The target is a YtkA-like domain-containing protein from Bacillales, possibly just one domain of it, and the binder is a nanobody. All structures and binding effects here are computed predictions, not measurements.

Target sequence: MKKIAGFVLLAGILLTGCGSDNDWVANVQAPAQYIGEQELPITIEIKEQGQPVTGLQVKAQFEMKKMDHGKVEAMFTDGGNGTYTGKVKLPMGGEWLVNVNMSNGKRTEEQTLQFKTERVEAK

Starting nanobody: QVQLVESGGGLVQAGGSLRLSCAASGRTSRLAAMGWFRQAPGKEREFVAAINLFFGSTYYADSVKGRFTISRDNAKNTVYLQMNSLKPEDTAVYYCAAGRRGRVELDDEESYNYWGQGTQVTVSS

Folding the sequences together gives this model.
């Protein structure tokens, strides 16, 4: 008997909808370090049932986890293959919360992500 | 808590126009969408139009496209429904609705957490 259980199990269980049918799952990637006055490149990857989701409008608000330094906002551009890119100028390093809003025109979802980055001085 | 108050309903002849307003108050910063639904006598409540508060995009039921326009003012606490070329079949109670941040399907009434009391629109032939 050939073992292809991975494909079957994935389809059966994951399609239960887990309370929010085919939710978009976002993940954030940011450089671990950045030089002060530079814009920080941010990537947000969005998937639905493990597959890339393209064509979304994506906007994110950035705020510090431990300090109130206001919110920084950025629009993200669809780079294709489920990857959305943006740039943001952060006032300082540390732990950041990222409130991601995603829309296909009819459905809107919000997800909160985190990343840590360190501000360093130019050499 | 969010409170919604509709106004602008009334009696109008077919072919006429009305503009509905919905003023939102309370914790409006937590809203992701605002929209209009309507219910005619003996029918289920149906979607009319909605606006996404993050992106500003609008979505319309097919039955009203080209005739109705949803908009908001710069204060972001009031939405309007401009209804042109009104037909007798547009007669209904019109409800303003608002959905909280999170997941919102713009045309699904179950996505909306707050509702106004409704305003009557009557279109005579």
């Amino acid at each position: 008997m050939k073992k292809i259980a991975g494909f079957v199990l994935l389809a059966g269980i994951l399609l239960t909808g887990c309370g929010s049918d085919n939710d978009w799952v976002a993940n954030v990637q940011a450089p671990a370090q950045y030089i002060g006055e530079q814009e920080l490149p941010i990537t947000i990857e969005i998937k639905e049932q493990g597959q890339p989701v393209t064509g979304l409008q994506v906007k994110a608000q950035f705020e510090m986890k431990k300090m109130d330094h206001g919110k920084v906002e950025a629009m993200f551009t669809d780079g294709g293959n489920g990857t959305y890119t943006g740039k943001v100028k952060l006032p300082m390093g540390g732990e950041w919360l990222v409130n991601v809003n995603m829309s296909n025109g009819k459905r809107t979802e919000e997800q909160t992500l985190q990343f840590k980055t360190e501000r360093v001085e130019a050499k | 808590q969010v409170q919604l108050v509709e106004s602008g309903g009334g009696l109008v002849q077919a072919g006429g126009s009305l503009r509905l307003s919905c003023a939102a108050s309370g914790r409006t910063s937590r809203l992701a969408a605002m929209g209009w639904f309507r219910q005619a006598p003996g029918k289920e409540r149906e979607f009319v139009a909605a606006i996404n508060l993050f992106f500003g995009s609008t979505y319309y039921a097919d039955s009203v496209k080209g005739r109705f326009t949803i908009s908001r003012d710069n204060a972001k606490n009031t939405v309007y429904l401009q209804m042109n070329s009104l037909k007798p079949e547009d007669t209904a109670v019109y409800y303003c609705a608002a959905g909280r941040r999170g997941r919102v399907e713009l045309d699904d009434e179950e996505s909306y957490n707050y509702w106004g009391q409704g305003t009557q629109v009557t279109v005579s032939s």

The target's site spans strand residues Q57–K59, N99, N101–S103 and R107–E110, plus loop residues N22, D23, G105 and K106. Numbering is sequential along each chain, not an antibody scheme, and residues are the nanobody's unless marked as the target's. Each variant is built on and compared with the reference, the best design so far.

## Variant 1

Q: What does F54I/E109P do to the interaction with the target?

A: It is predicted to tighten it, and this variant becomes the reference. In CDR2, I54 keeps phenylalanine's backbone hydrogen bond to target K59 and its packing against target N101. CDR3 position 109 has no steady contact either way, so the contacts leave the gain unexplained.

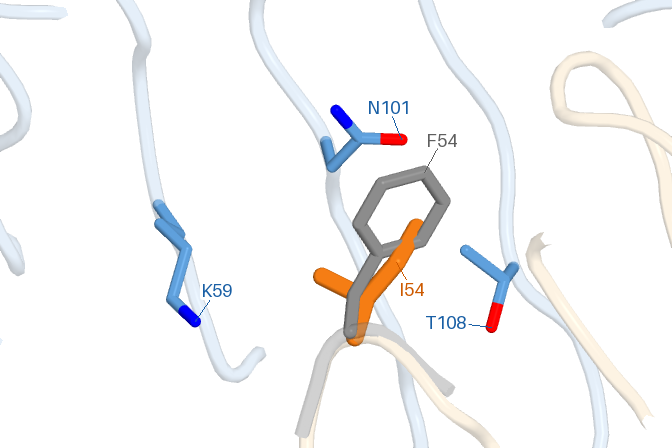
F54I beside target K59, N101 and T108, with the old side chain gray, the new one orange and target residues blue. Here and below, any dashes link polar atoms that lie close in one sampled model; only those that persist from model to model count as bonds in the text.

## Variant 2

Q: Is N52W/Y59W a stronger or weaker binder than the reference?

A: Much weaker, by prediction. In CDR2, W52 trades a hydrogen bond to target T108 for one to the backbone of target G105, and leans on target R107 and T108. W59 still lies against target K106 and adds target G105. Two bulky rings may crowd this loop.

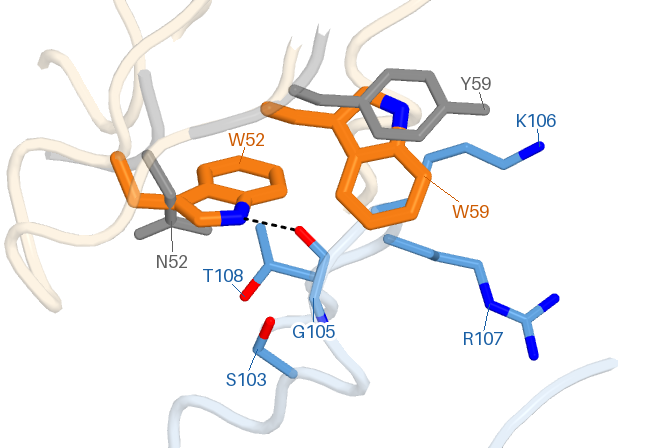
N52W/Y59W with target G105, K106, R107 and T108.

## Variant 3

Q: Would swapping in G102D/V104A be an upgrade for binding?

A: No, a large predicted downgrade. In CDR3, A104 retains the backbone pairing with target T108, but D102 loses glycine's pairing with target E110. An acid beside that glutamate may be repelled. Hydrogen bonds from N52 and I54 also disappear.

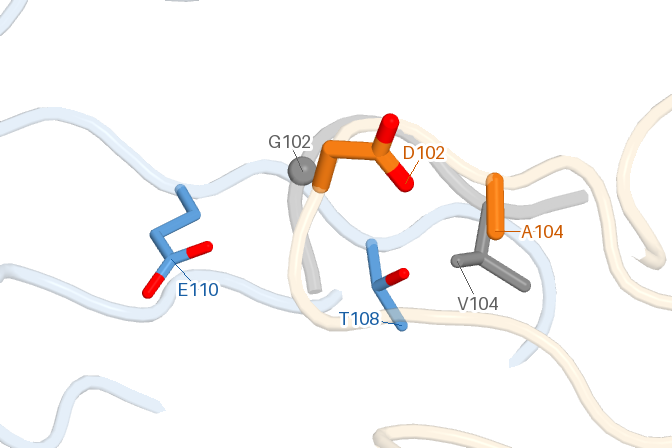
G102D/V104A with target T108 and E110.

## Variant 4

Q: How does G102R/R103G affect the interaction?

A: It loosens it sharply in the model. R102 loses the backbone bond to target E110. G103 pairs with the backbone of target T108 but gives up arginine's salt bridges to target D23 and E109. The charge apparently cannot do the same job one position earlier.

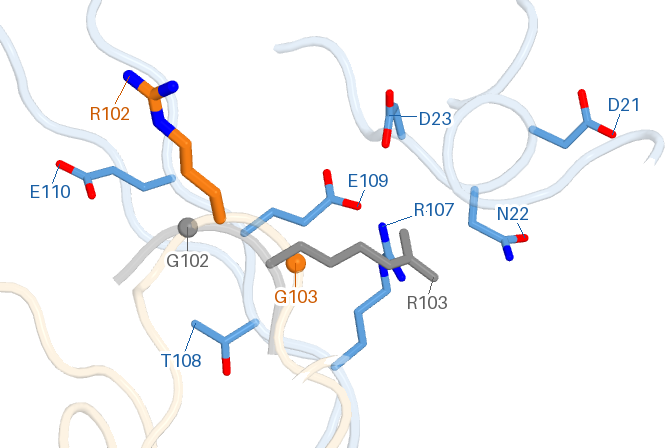
G102R/R103G with target D23, T108, E109 and E110.

## Variant 5

Q: Is F55H/R103S stronger or weaker than the reference?

A: Far weaker, as computed. In CDR2, F55 rests across target Q57–K59, M75 and N101–S103. The smaller, more polar histidine covers less of this patch, despite hydrogen bonding to the backbone of target N101. S103 is too short and uncharged to replace arginine's salt bridges.

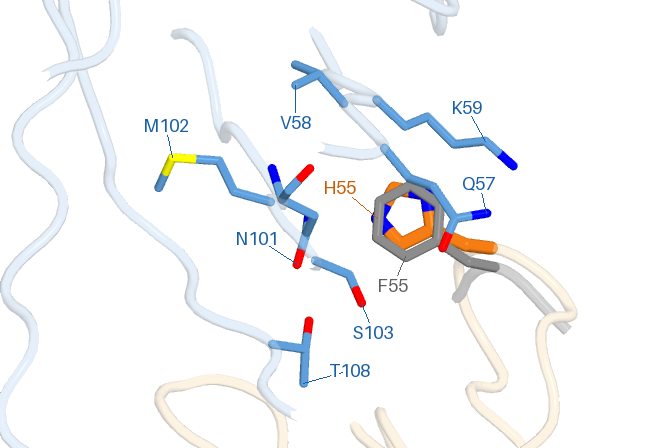
F55H with target Q57–K59 and N101–S103.

## Variant 6

Q: Suppose E105Q/L106Y goes in. Is that an upgrade?

A: No, a steep predicted downgrade. In CDR3, neutral Q105 loses the salt bridge to target R107. Y106 keeps the backbone pairing with target K106, but the nanobody shifts and D107 loses its salt bridge to that lysine. Lost charge, added bulk or both could be responsible.

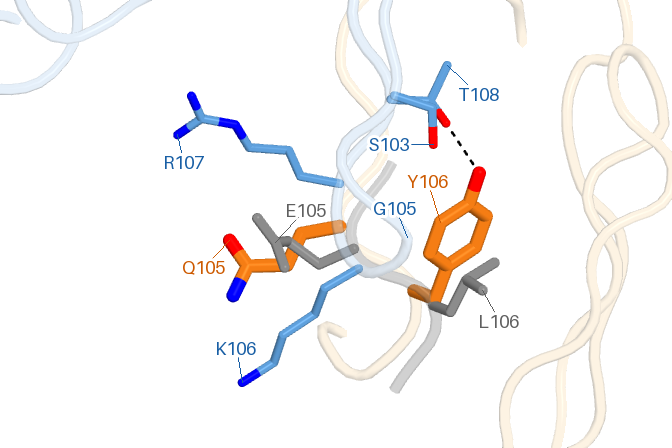
E105Q/L106Y with target K106 and R107.

## Variant 7

Q: What does N52Q/F55T do to the interaction?

A: It is expected to loosen it greatly. Glutamine lengthens the side chain that bonded to target T108, and threonine removes the broad ring at 55. The complex cannot be modelled reliably, so the new contacts are unknown.

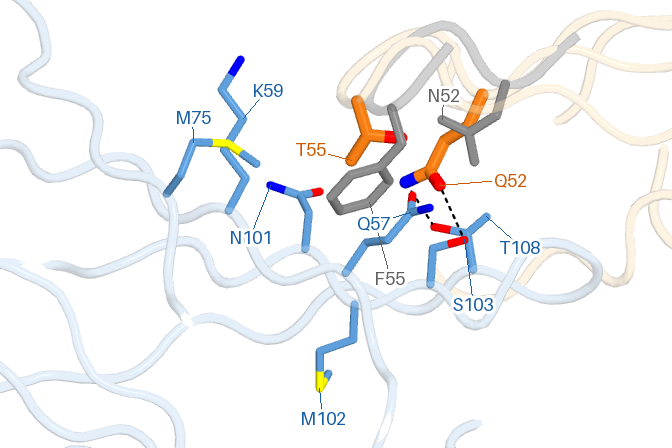
N52Q/F55T with target Q57, K59, N101 and T108.

## Variant 8

Q: Does G102N/E105W bind more strongly or more weakly than the reference?

A: Far more weakly, by prediction. The swaps replace the glycine paired with target E110 and the acid paired with target R107. No dependable binding arrangement emerges to show which matters more.

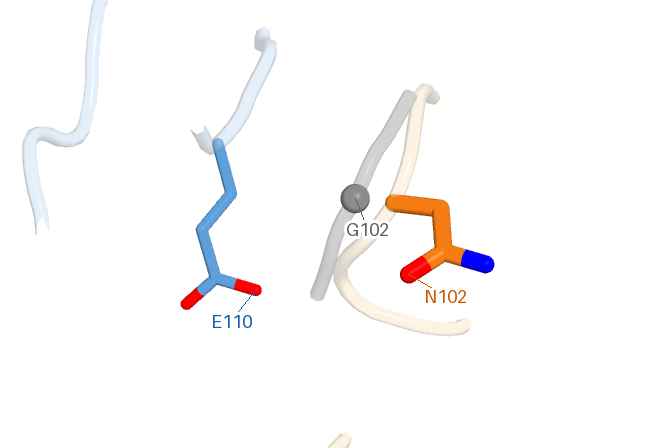
G102N with target E110.

## Variant 9

Q: Would R30I/S57T be an upgrade?

A: Yes, a predicted upgrade, and the new reference. CDR1 position 30 has no steady contact before or after, and CDR2's T57, like serine, only grazes target Q57. V104 now packs against target T108, while N52 loses its hydrogen bond there. These shifts do not clearly explain the gain.

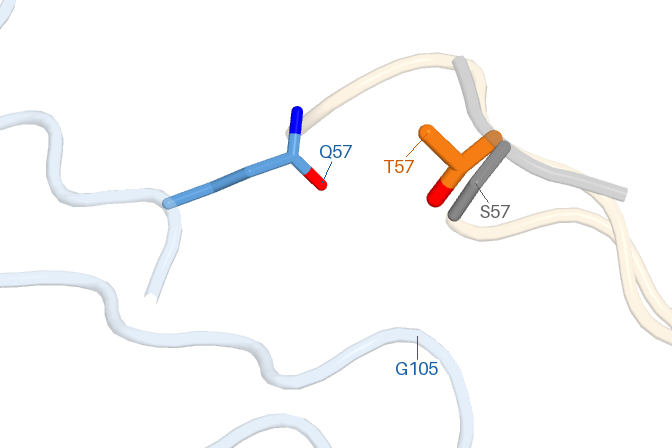
S57T with target Q57 and G105.

## Variant 10

Q: What happens to the interaction with F55L/L106I?

A: It loosens greatly in the model. L55 touches target Q57, K59 and M75 but loses target V58 and N101–S103. I106 keeps leucine's contacts with target K106, though Y59 loses its own. This suggests that 55 needs a flat ring as well as hydrophobicity.

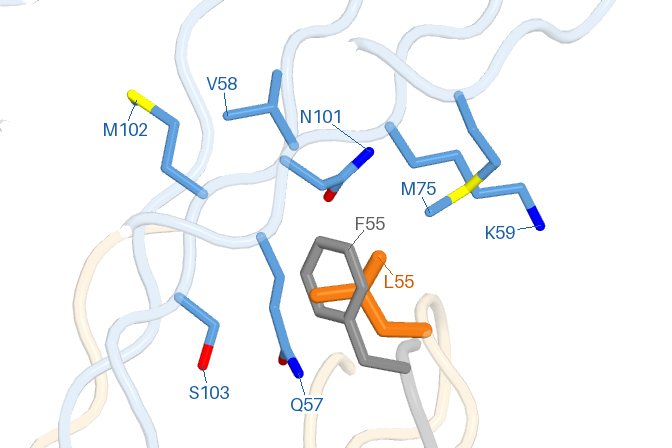
F55L with target Q57–K59, M75 and N101–S103.

## Variant 11

Q: Is Y59F/E105W stronger or weaker than the reference?

A: Weaker, as computed. F59 lies against target K106 as tyrosine did. W105 still packs against target R107 but cannot form a salt bridge, a plausible source of the loss.

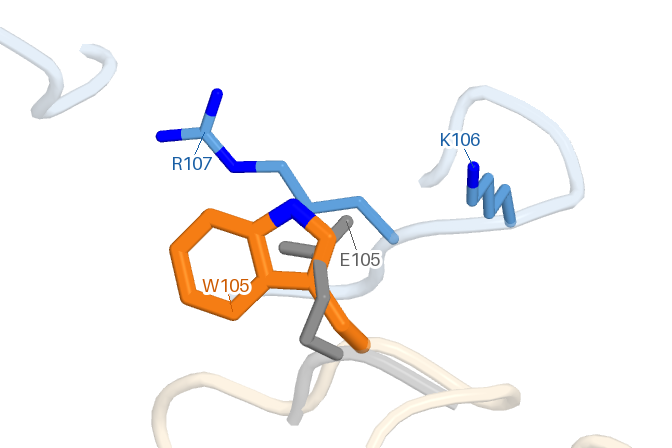
E105W with target K106 and R107.

## Variant 12

Q: Suppose N52D/E105D goes in. Is that an upgrade?

A: Yes, a predicted upgrade that becomes the reference. Where N52 only brushed target S103 and T108, D52 hydrogen bonds to both, as suits a carboxylate facing hydroxyls. The shorter D105 preserves the salt bridge to target R107, and R103 gains a hydrogen bond to target N22. Either swap could contribute.

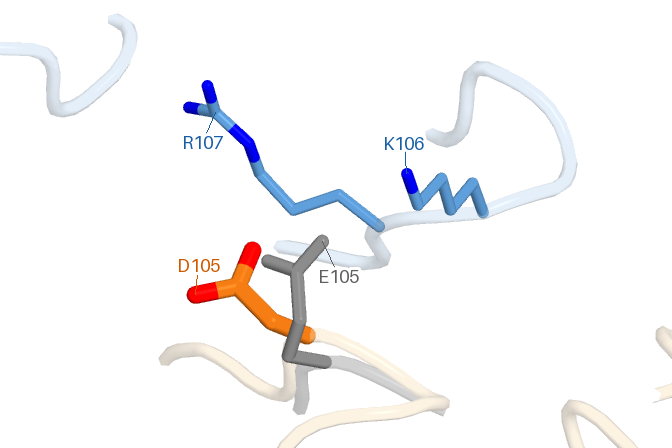
E105D with target K106 and R107.

## Variant 13

Q: What does I54T/F55H do to the interaction?

A: It is predicted to loosen it. T54 keeps isoleucine's contacts. H55 again bonds to the backbone of target N101 but loses target V58, and D52 stops packing against target T108. This patch may prefer nonpolar partners.

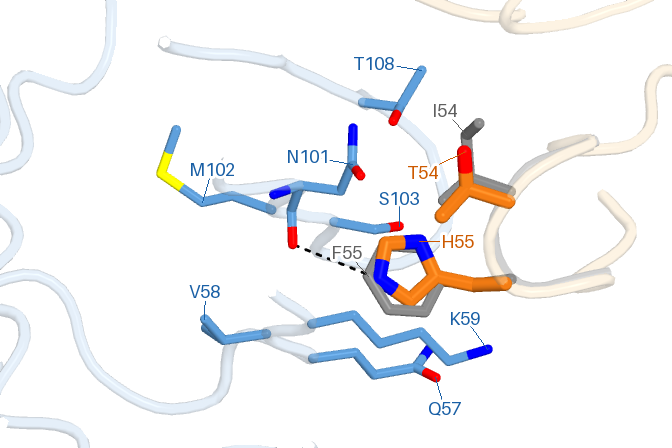
I54T/F55H with target Q57–K59, N101–S103 and T108.

## Variant 14

Q: Is I54Y/R103K a stronger or weaker binder than the reference?

A: Weaker, by prediction, although Y54 adds a hydrogen bond to target E110. K103 keeps the salt bridge to target D23 but loses the one to target E109 and the hydrogen bond to target N22. Arginine's broad tip seems better at holding several partners.

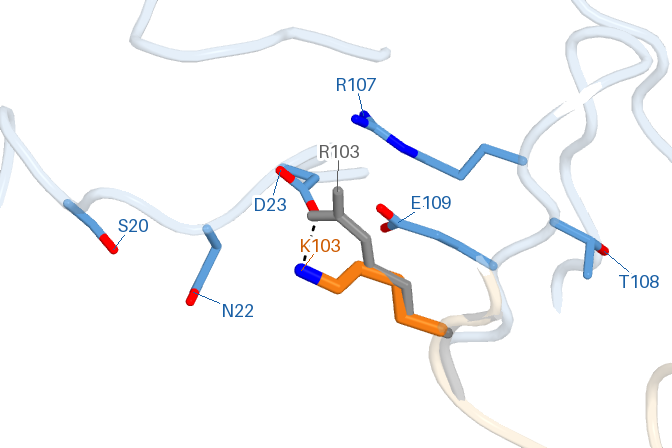
R103K with target N22, D23 and E109.

## Variant 15

Q: Would T57H/R103G be an upgrade?

A: No, a predicted downgrade. H57 keeps the hydrogen bond that T57 now makes to target Q57 and adds one to target S103. G103 forfeits arginine's salt bridges and its bond to target N22, which probably outweighs that addition.

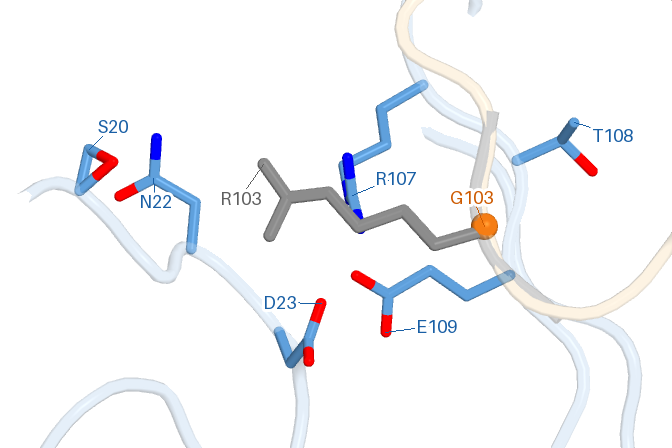
T57H/R103G, showing R103G with target N22, D23 and E109.

## What this target wants

The best design is variant 12, carrying R30I/N52D/F54I/S57T/E105D/E109P. It is predicted to bind far better than the start, with a confidently modelled interface.

Final nanobody: QVQLVESGGGLVQAGGSLRLSCAASGRTSILAAMGWFRQAPGKEREFVAAIDLIFGTTYYADSVKGRFTISRDNAKNTVYLQMNSLKPEDTAVYYCAAGRRGRVDLDDPESYNYWGQGTQVTVSS

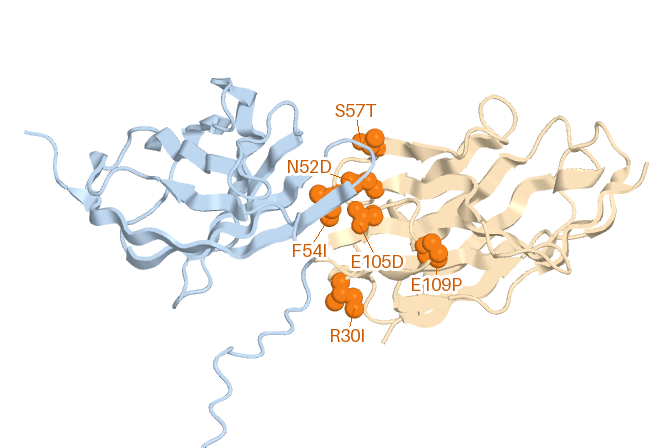
The whole final complex, with the target pale blue, the nanobody pale orange and side chains changed from the start as orange spheres.

Because swaps came in pairs, lessons about single positions are inferences. In CDR3, the predictions favor backbone pairing from G102, V104 and L106 to target E110, T108 and K106, respectively. They also favor matched charges: R101 for target E110, R103 for target D23 and E109, and acids at 105 and 107 for target R107 and K106.

In CDR2, they favor aspartate at 52 facing target S103 and T108, isoleucine at 54 against target N101, and phenylalanine at 55 across the target's two strands. T57 and Y59 complete the contact at target Q57 and K106.

The predictions argue against adding a side chain at 102, enlarging 52, neutralizing 105, or replacing F55 or R103, even with close relatives.